Designing a nanobody against leucine--tRNA ligase

The surface that this nanobody came to cover is made mostly of beta strands, with a short loop and the edge of a helix alongside, and it mixes hydrophobic, polar and charged side chains. It belongs to leucine--tRNA ligase from an Oscillospiraceae bacterium, and the sequence used may be just one domain of the enzyme. No binding was measured here, and every structure and outcome was a prediction.

The target sequence was: MTGKMACQNDWPSFDETKTAAATVEMAVQVGGKLKGTVILPADCDEETVKSAALKVEKVQKAAEGMQIVKTIYIKNRLINLIVKPQ

The starting nanobody, 116 residues long, was: QVQLVESGGGLVRTGGSLRLSCAASGSVSMIASSKWYRQAPGLQREWIATIYAEDYALYASSVEGRFTGSRENEETVYLYLNNLEPEDTAVYYCEVNLEGSEDTYWGQGTQVTVSS

The two are predicted to dock like this:
């Protein structure tokens, strides 16, 4: 490889890490209302996407004092966190 | 510009059934959730159901067991009204949140009239 973009840090030739896969931008919703997006490798499992979604600032604000009672995940498209007061 | 079209209302006898539909048009985004409200003359709008993807839905106690929501596809949601009573007479509204928008959309409503 002859060049490096500022955000690229991984080289597959030295680790058994996954090579770059297609990424997808997924909608993150709380109660069916859009709160942000996450960009992750395609075909991530629900738990991985949920962990990333919970780091979104607007999601954290919407979930303050709330508990998640249902997660609706549509692979490669969206995750919707349905909440109720704790 | 997104437009919601509610349809399926009409006149039905007590004990009858109707199927309401809510279809989004003019958007490339899919319905993330569909909330159903109704408003009888002189009363405030009452929430009655919310339908999400994957067959998950919530109902007000006044309609639970009688009304059932389901999705036909990502752009159309149904609300099945069963065992209708005169007290169910109202204009029924669909309100949606789309997959990729922070905005909430709703339409003009569809009239349901239940005769004795």
């Amino acid at each position: 490889m002859t060049g490096k973009m500022a955000c690229q840090n991984d080289w597959p030739s030295f680790d058994e890490t996954k090579t770059a896969a297609a990424t997808v931008e997924m909608a993150v919703q709380v109660g069916g209302k859009l709160k942000g997006t996450v960009i992750l490798p395609a075909d991530c499992d629900e738990e991985t996407v949920k962990s990333a979604a919970l780091k979104v600032e607007k999601v954290q604000k919407a979930a303050e004092g709330m508990q998640i009672v249902k997660t609706i995940y549509i692979k490669n498209r969206l995750i919707n966190l349905i909440v109720k007061p704790q | 510009q997104v437009q919601l079209v509610e349809s399926g209302g009409g006149l039905v006898r007590t004990g009858g059934s109707l199927r309401l539909s809510c279809a989004a048009s003019g958007s490339v985004s899919m319905i993330a959730s569909s909330k159903w409200y109704r408003q009888a003359p002189g009363l405030q709008r009452e929430w009655i159901a919310t339908i999400y993807a994957e067959d998950y839905a919530l109902y007000a106690s006044s309609v639970e067991g009688r009304f059932t929501g389901s999705r036909e596809n990502e752009e159309t949601v149904y609300l099945y009204l069963n065992n209708l009573e005169p007290e169910d007479t109202a204009v029924y509204y669909c309100e949606v949140n789309l997959e990729g928008s922070e905005d909430t959309y709703w339409g003009q409503g569809t009239q349901v009239t239940v005769s004795s």

Residues are numbered sequentially along each chain, without an antibody numbering scheme. Every replacement was made in the nanobody, and each trial was built on and compared with the best design so far, called the template. The starting design could not be placed reliably on the target.

The first trial combined A32T in CDR1 with A53W in CDR2, and predicted affinity increased. The nanobody now took up a definite position. Its Thr32 formed a hydrogen bond to the target's Gln29 and lay against both that residue and Leu78, while its Trp53 rested on the target's Ile72 and Ile74. Threonine offers a hydroxyl and a methyl group, which plausibly suited a spot where polar and hydrophobic residues meet. Both replacements entered the template, with the credit undivided.

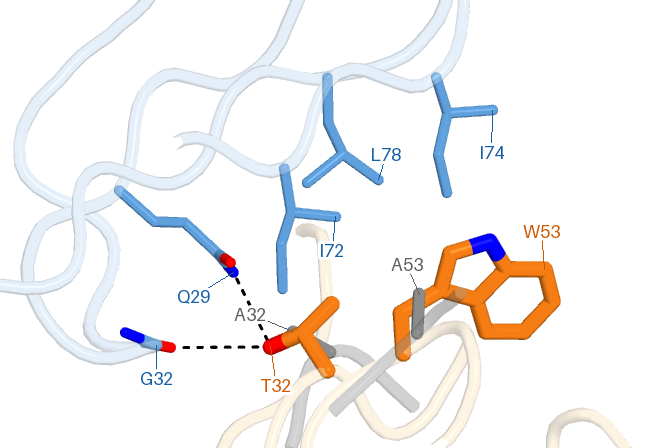
A32T and A53W near the target's Gln29, Ile72, Ile74 and Leu78, with old side chains in gray, new ones in orange and target residues in blue. In every panel, a dashed line is a polar contact in that particular model; the text counts only contacts that most of the models share.

Next came Y52V in CDR2, which scored far below the template. The nanobody's Tyr52 had lain across the target's Ile72 and Ile82, and with valine there was no longer a reliable pose. The broad ring was probably an anchor that a short side chain could not replace.

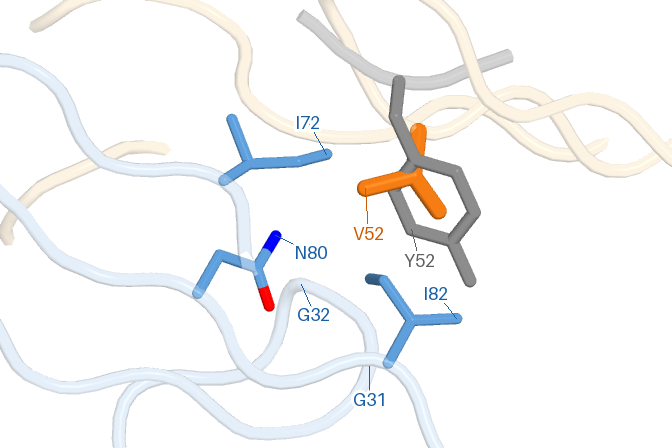
Y52V beside the target's Ile72 and Ile82.

With E99I and S101D, both in CDR3, the modelled interaction got stronger. The nanobody's Ile99 gave up the glutamate's salt bridge to the target's Arg77 but stayed against Arg77 and Leu78, where a hydrophobic side chain may have been more at home. Residue 101 only grazed the target's Leu34, before and after. The nanobody's Asn97 also gained a hydrogen bond to the backbone of the target's Gly32. Both replacements were carried forward.

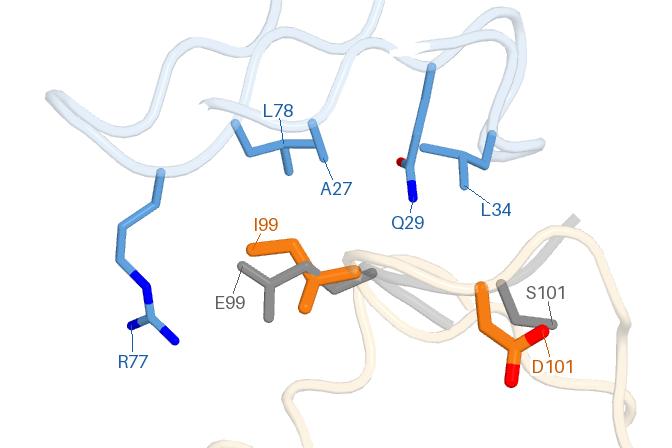
E99I and S101D with the target's Leu34, Arg77 and Leu78.

The pair W53I and D101S left predicted affinity about the same. Isoleucine covered the target's Ile72 and Ile74 as tryptophan had, and the restored serine still only brushed its Leu34. This suggested that position 53 did not need a ring, and that Ile99 had mattered more than Asp101 in the previous trial. The template stayed as it was.

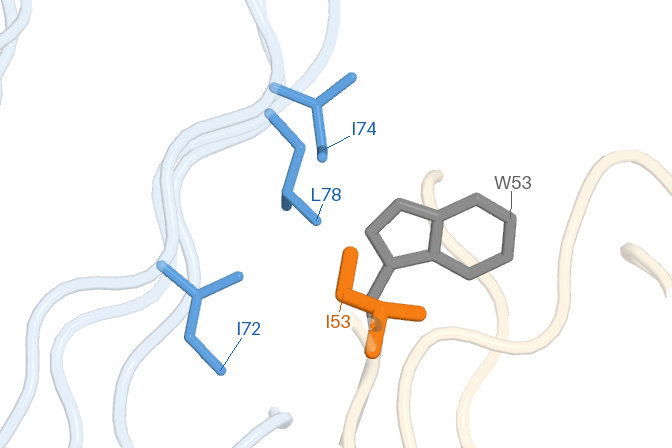
W53I next to the target's Ile72, Ile74 and Leu78.

When Y56W in CDR2 was tried with D101G, predicted affinity decreased. The nanobody's Tyr56 had touched the target's Lys70, Ile72 and Ile82, and the bulkier tryptophan missed Ile72. Gly101 remained marginal, but its neighbour Glu102 lost the target's Leu34 and a salt bridge to Lys58. The nanobody's Asn97 traded the target's Gly32 for Lys33, and the backbone of its Leu98 bonded to the target's Gln29. Either a poorly fitting ring or a looser CDR3 could have been responsible.

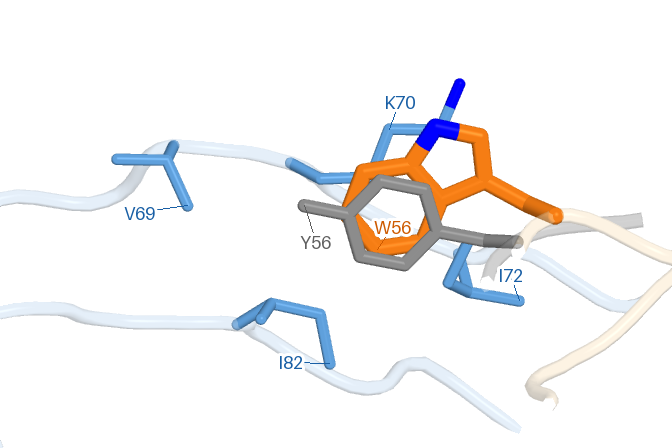
Y56W among the target's Lys70, Ile72 and Ile82.

S33G in CDR1, together with Y56F, was predicted to be harmful. Phenylalanine kept all three of the tyrosine's partners, and glycine gave up only a faint touch on the target's Gly32. Nearby, the nanobody's Thr32 stopped leaning on the target's Gln29, while its Tyr52 reached the target's Gly31. Glycine may have loosened CDR1, though the missing hydroxyl at position 56 could also have counted.

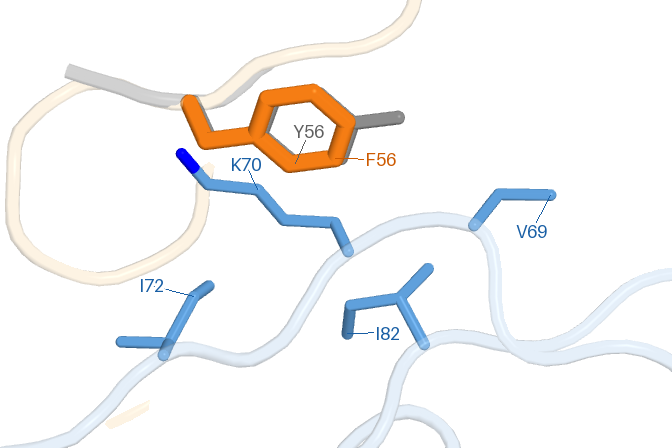
Y56F with the target's Lys70, Ile72 and Ile82.

The modelled interaction got weaker with I99D and G100N in CDR3. Aspartate made a salt bridge to the target's Arg77 but lost the isoleucine's close fit against Arg77 and Leu78. Asparagine, like glycine, hardly reached the target's Leu34. As in the third trial, hydrophobic contact at position 99 seemed more valuable than an exposed charge pair.

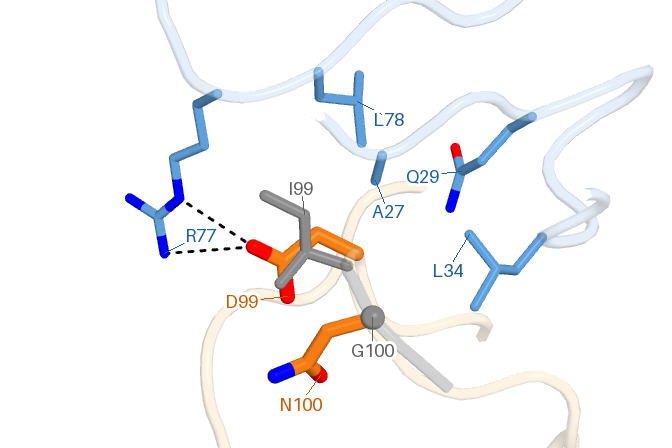
I99D and G100N near the target's Leu34, Arg77 and Leu78.

Y52V was then tried on the current template, and predicted affinity decreased sharply. This time a pose survived, with valine still touching the target's Ile72 and Ile82. However, the nanobody's Tyr56 slipped off that Ile72, and its Asn97 lost the bond to the target's Gly32. New polar contacts, including a salt bridge from the nanobody's Asp55 to the target's Lys70, did not compensate. The tyrosine apparently helped to seat the surrounding loops.

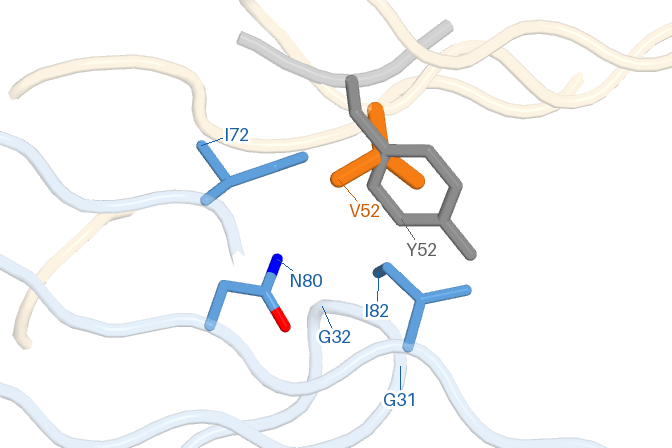
Y52V with the target's Gly31, Gly32, Ile72 and Ile82.

L98I in CDR3 was predicted to be harmless, though it brought no gain. Both side chains had only slight contact with the target's Gln29, so their difference in shape probably mattered little. The template kept leucine.

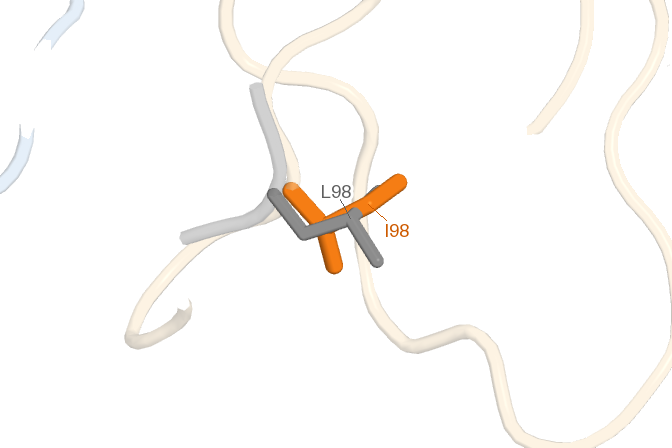
L98I, with no target residue near enough to be drawn.

G100F, also in CDR3, scored above the template. Glycine had scarcely touched the target's Leu34, whereas phenylalanine spread over its Glu25, Met26, Ala27 and Thr37. The backbone of the nanobody's Ile99 gained a hydrogen bond to the target's Gln29, although its Met30 drew away from the target's Ile74. The ring probably paid off by covering strand surface that had gone unused. This single replacement joined the template.

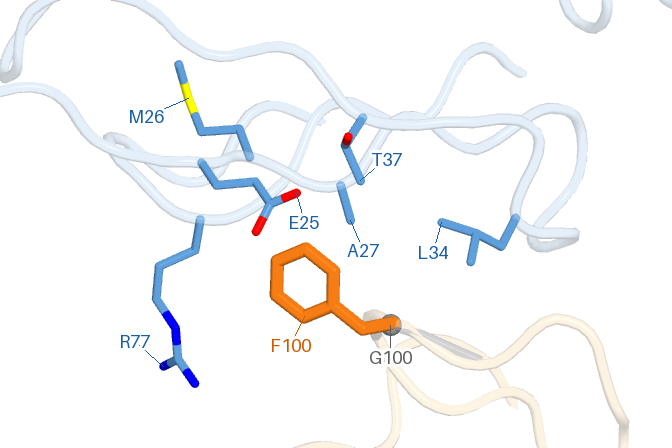
G100F by the target's Glu25, Met26, Ala27 and Thr37.

With T32S and Y52D, the modelled interaction got much weaker. Serine kept the hydrogen bond to the target's Gln29 but, lacking the methyl group, no longer nestled against Gln29 and Leu78. Aspartate still touched the target's Ile72 and bonded to Asn80, but lost Gly31 and Ile82. The nanobody's Asn97 also lost its hydrogen bond. Both replacements removed nonpolar surface, and either could have contributed.

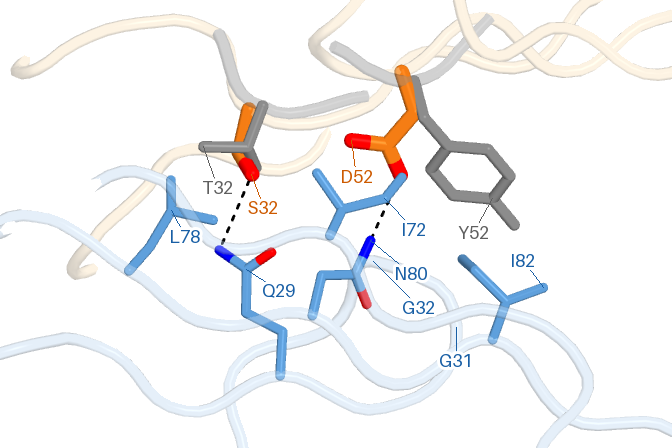
Y52D and T32S with the target's Gln29, Ile72, Leu78, Asn80 and Ile82.

Y52Q combined with N97T scored below the template. Glutamine also bonded to the target's Asn80, while giving up all the tyrosine's contacts. Threonine could not reproduce the asparagine's bond to the target's Gly32, and the nanobody's Ile99 lost its hold on the target's Gln29 and Leu78. One new hydrogen bond seemed a poor exchange for so much.

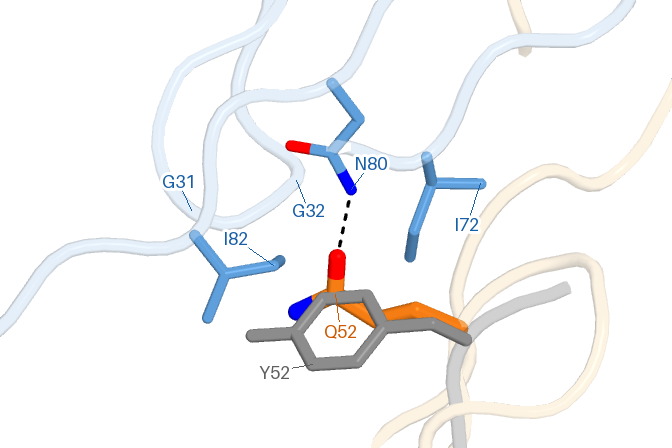
Y52Q near the target's Gly31, Ile72, Asn80 and Ile82.

Y52G with L98F was predicted to be very harmful. No dependable pose remained, so there were no new contacts to inspect. Given the valine results, removing the tyrosine ring was the likelier cause, but an effect of Phe98 could not be excluded.

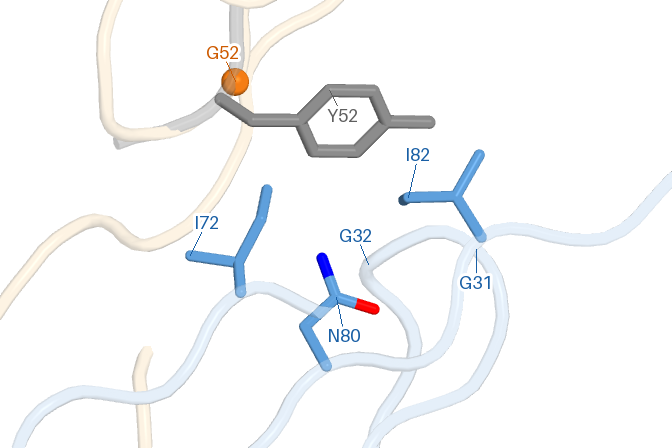
Y52G beside the target's Gly31, Ile72 and Ile82.

After S33H alone, predicted affinity decreased. Histidine pressed on the target's Gly32, which serine had only skimmed, and the nanobody's Met30 gained the target's Ile74 and Leu78. Meanwhile, the nanobody's Asn97 sat less snugly on that Gly32, and its Ile99 lost the backbone bond to the target's Gln29. The larger side chain may have crowded CDR3.

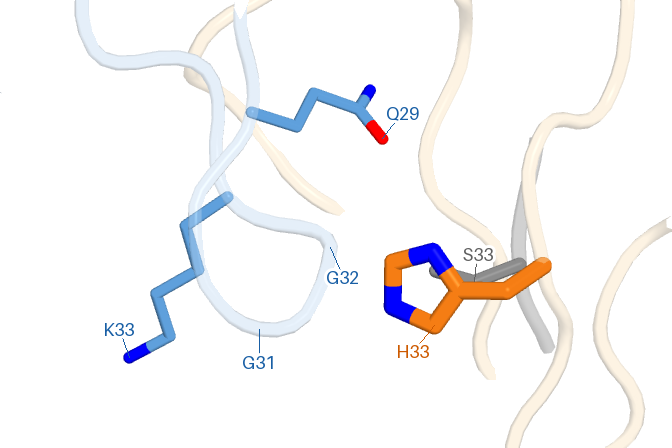
S33H by the target's Gln29, Gly31, Gly32 and Lys33.

M30D in CDR1 and E102M in CDR3 together scored far below the template. Where methionine had been peripheral, Asp30 formed a salt bridge to the target's Arg77, but the nanobody's framework residue Glu74 lost its own bridge to that arginine. Met102 stayed on the target's Leu34 without the glutamate's bridge to Lys58. The nanobody's Thr32 left the target's Leu78, and its Asn97 lost its hydrogen bond. The new charge pair thus appeared to displace an existing one while another was sacrificed.

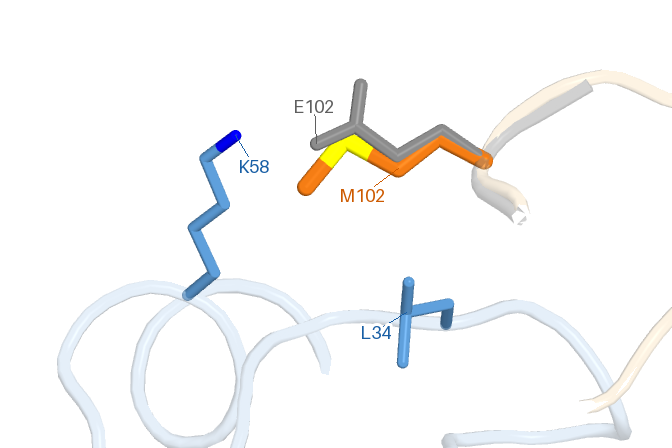
E102M with the target's Leu34 and Lys58.

The CDR3 pair F100I and T104D made the modelled interaction much weaker. Isoleucine abandoned the patch that phenylalanine had covered and just brushed the target's Leu34. Aspartate turned a faint contact with the target's Lys33 into a salt bridge, yet the nanobody's Asn97 again lost its bond. Hydrophobicity alone seemed insufficient at position 100 without the ring's reach.

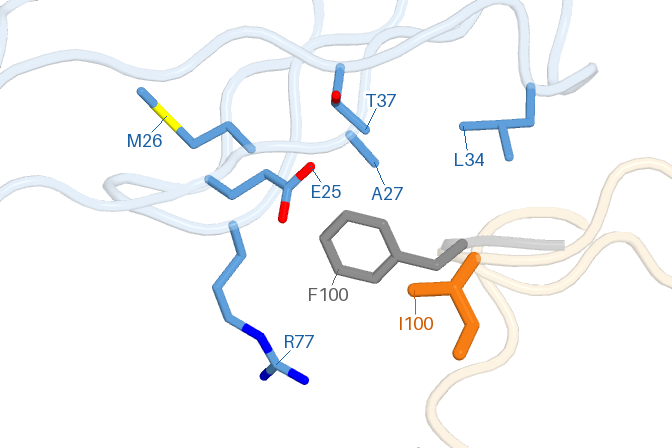
F100I near the target's Glu25, Met26, Ala27, Leu34 and Thr37.

For T32A with I99V, predicted affinity decreased. Alanine lost the hydrogen bond to the target's Gln29 and the contact with Leu78. Valine kept that Leu78, but lost Arg77 and the backbone bond to Gln29. The nanobody's Asn97 came away from the target's Gly32, and added CDR2 contacts did not make up the loss. Both smaller side chains probably left this region underfilled.

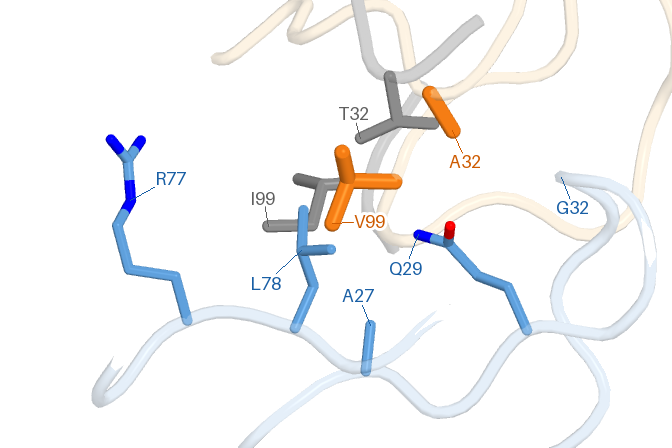
I99V and T32A with the target's Gln29, Gly32, Arg77 and Leu78.

The best design overall was therefore the template from the tenth trial, carrying A32T, A53W, E99I, G100F and S101D. It scored far above the start, although its predicted interface was only moderately confident.

Its sequence was: QVQLVESGGGLVRTGGSLRLSCAASGSVSMITSSKWYRQAPGLQREWIATIYWEDYALYASSVEGRFTGSRENEETVYLYLNNLEPEDTAVYYCEVNLIFDEDTYWGQGTQVTVSS

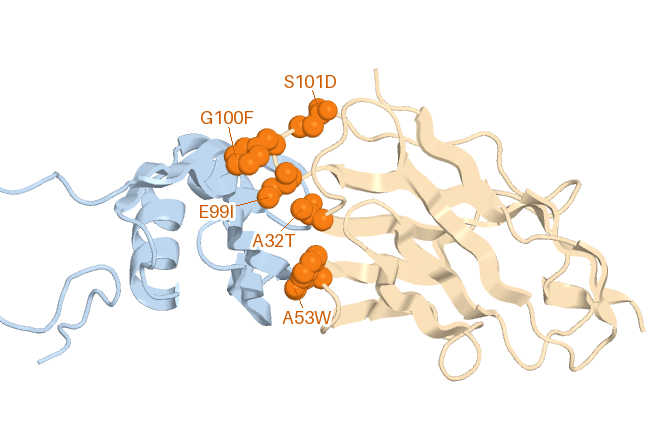
The whole final complex, with the target in pale blue, the nanobody in pale orange and side chains that differ from the start as orange spheres.

What, then, did this target want? The predictions favored broad aromatic side chains on its strands: the nanobody's Tyr52 over the target's Gly31, Ile72 and Ile82, its Tyr56 by the target's Lys70 and the same isoleucines, and its Phe100 over the target's Glu25 to Ala27 and Thr37. Position 53 accepted either tryptophan or isoleucine near the target's Ile74. Around the target's Gln29 and Leu78, the preferred nanobody residues were Thr32, with both hydroxyl and methyl, and the hydrophobic Ile99. The favored designs also kept the nanobody's Asn97 bonded to the backbone of the target's Gly32, and its Glu74 and Glu102 paired with the target's Arg77 and Lys58, respectively. Positions 98 and 101 appeared less demanding. The predictions argued against shrinking Tyr52 or Phe100, crowding position 33, and giving up close hydrophobic contact for a new salt bridge or hydrogen bond.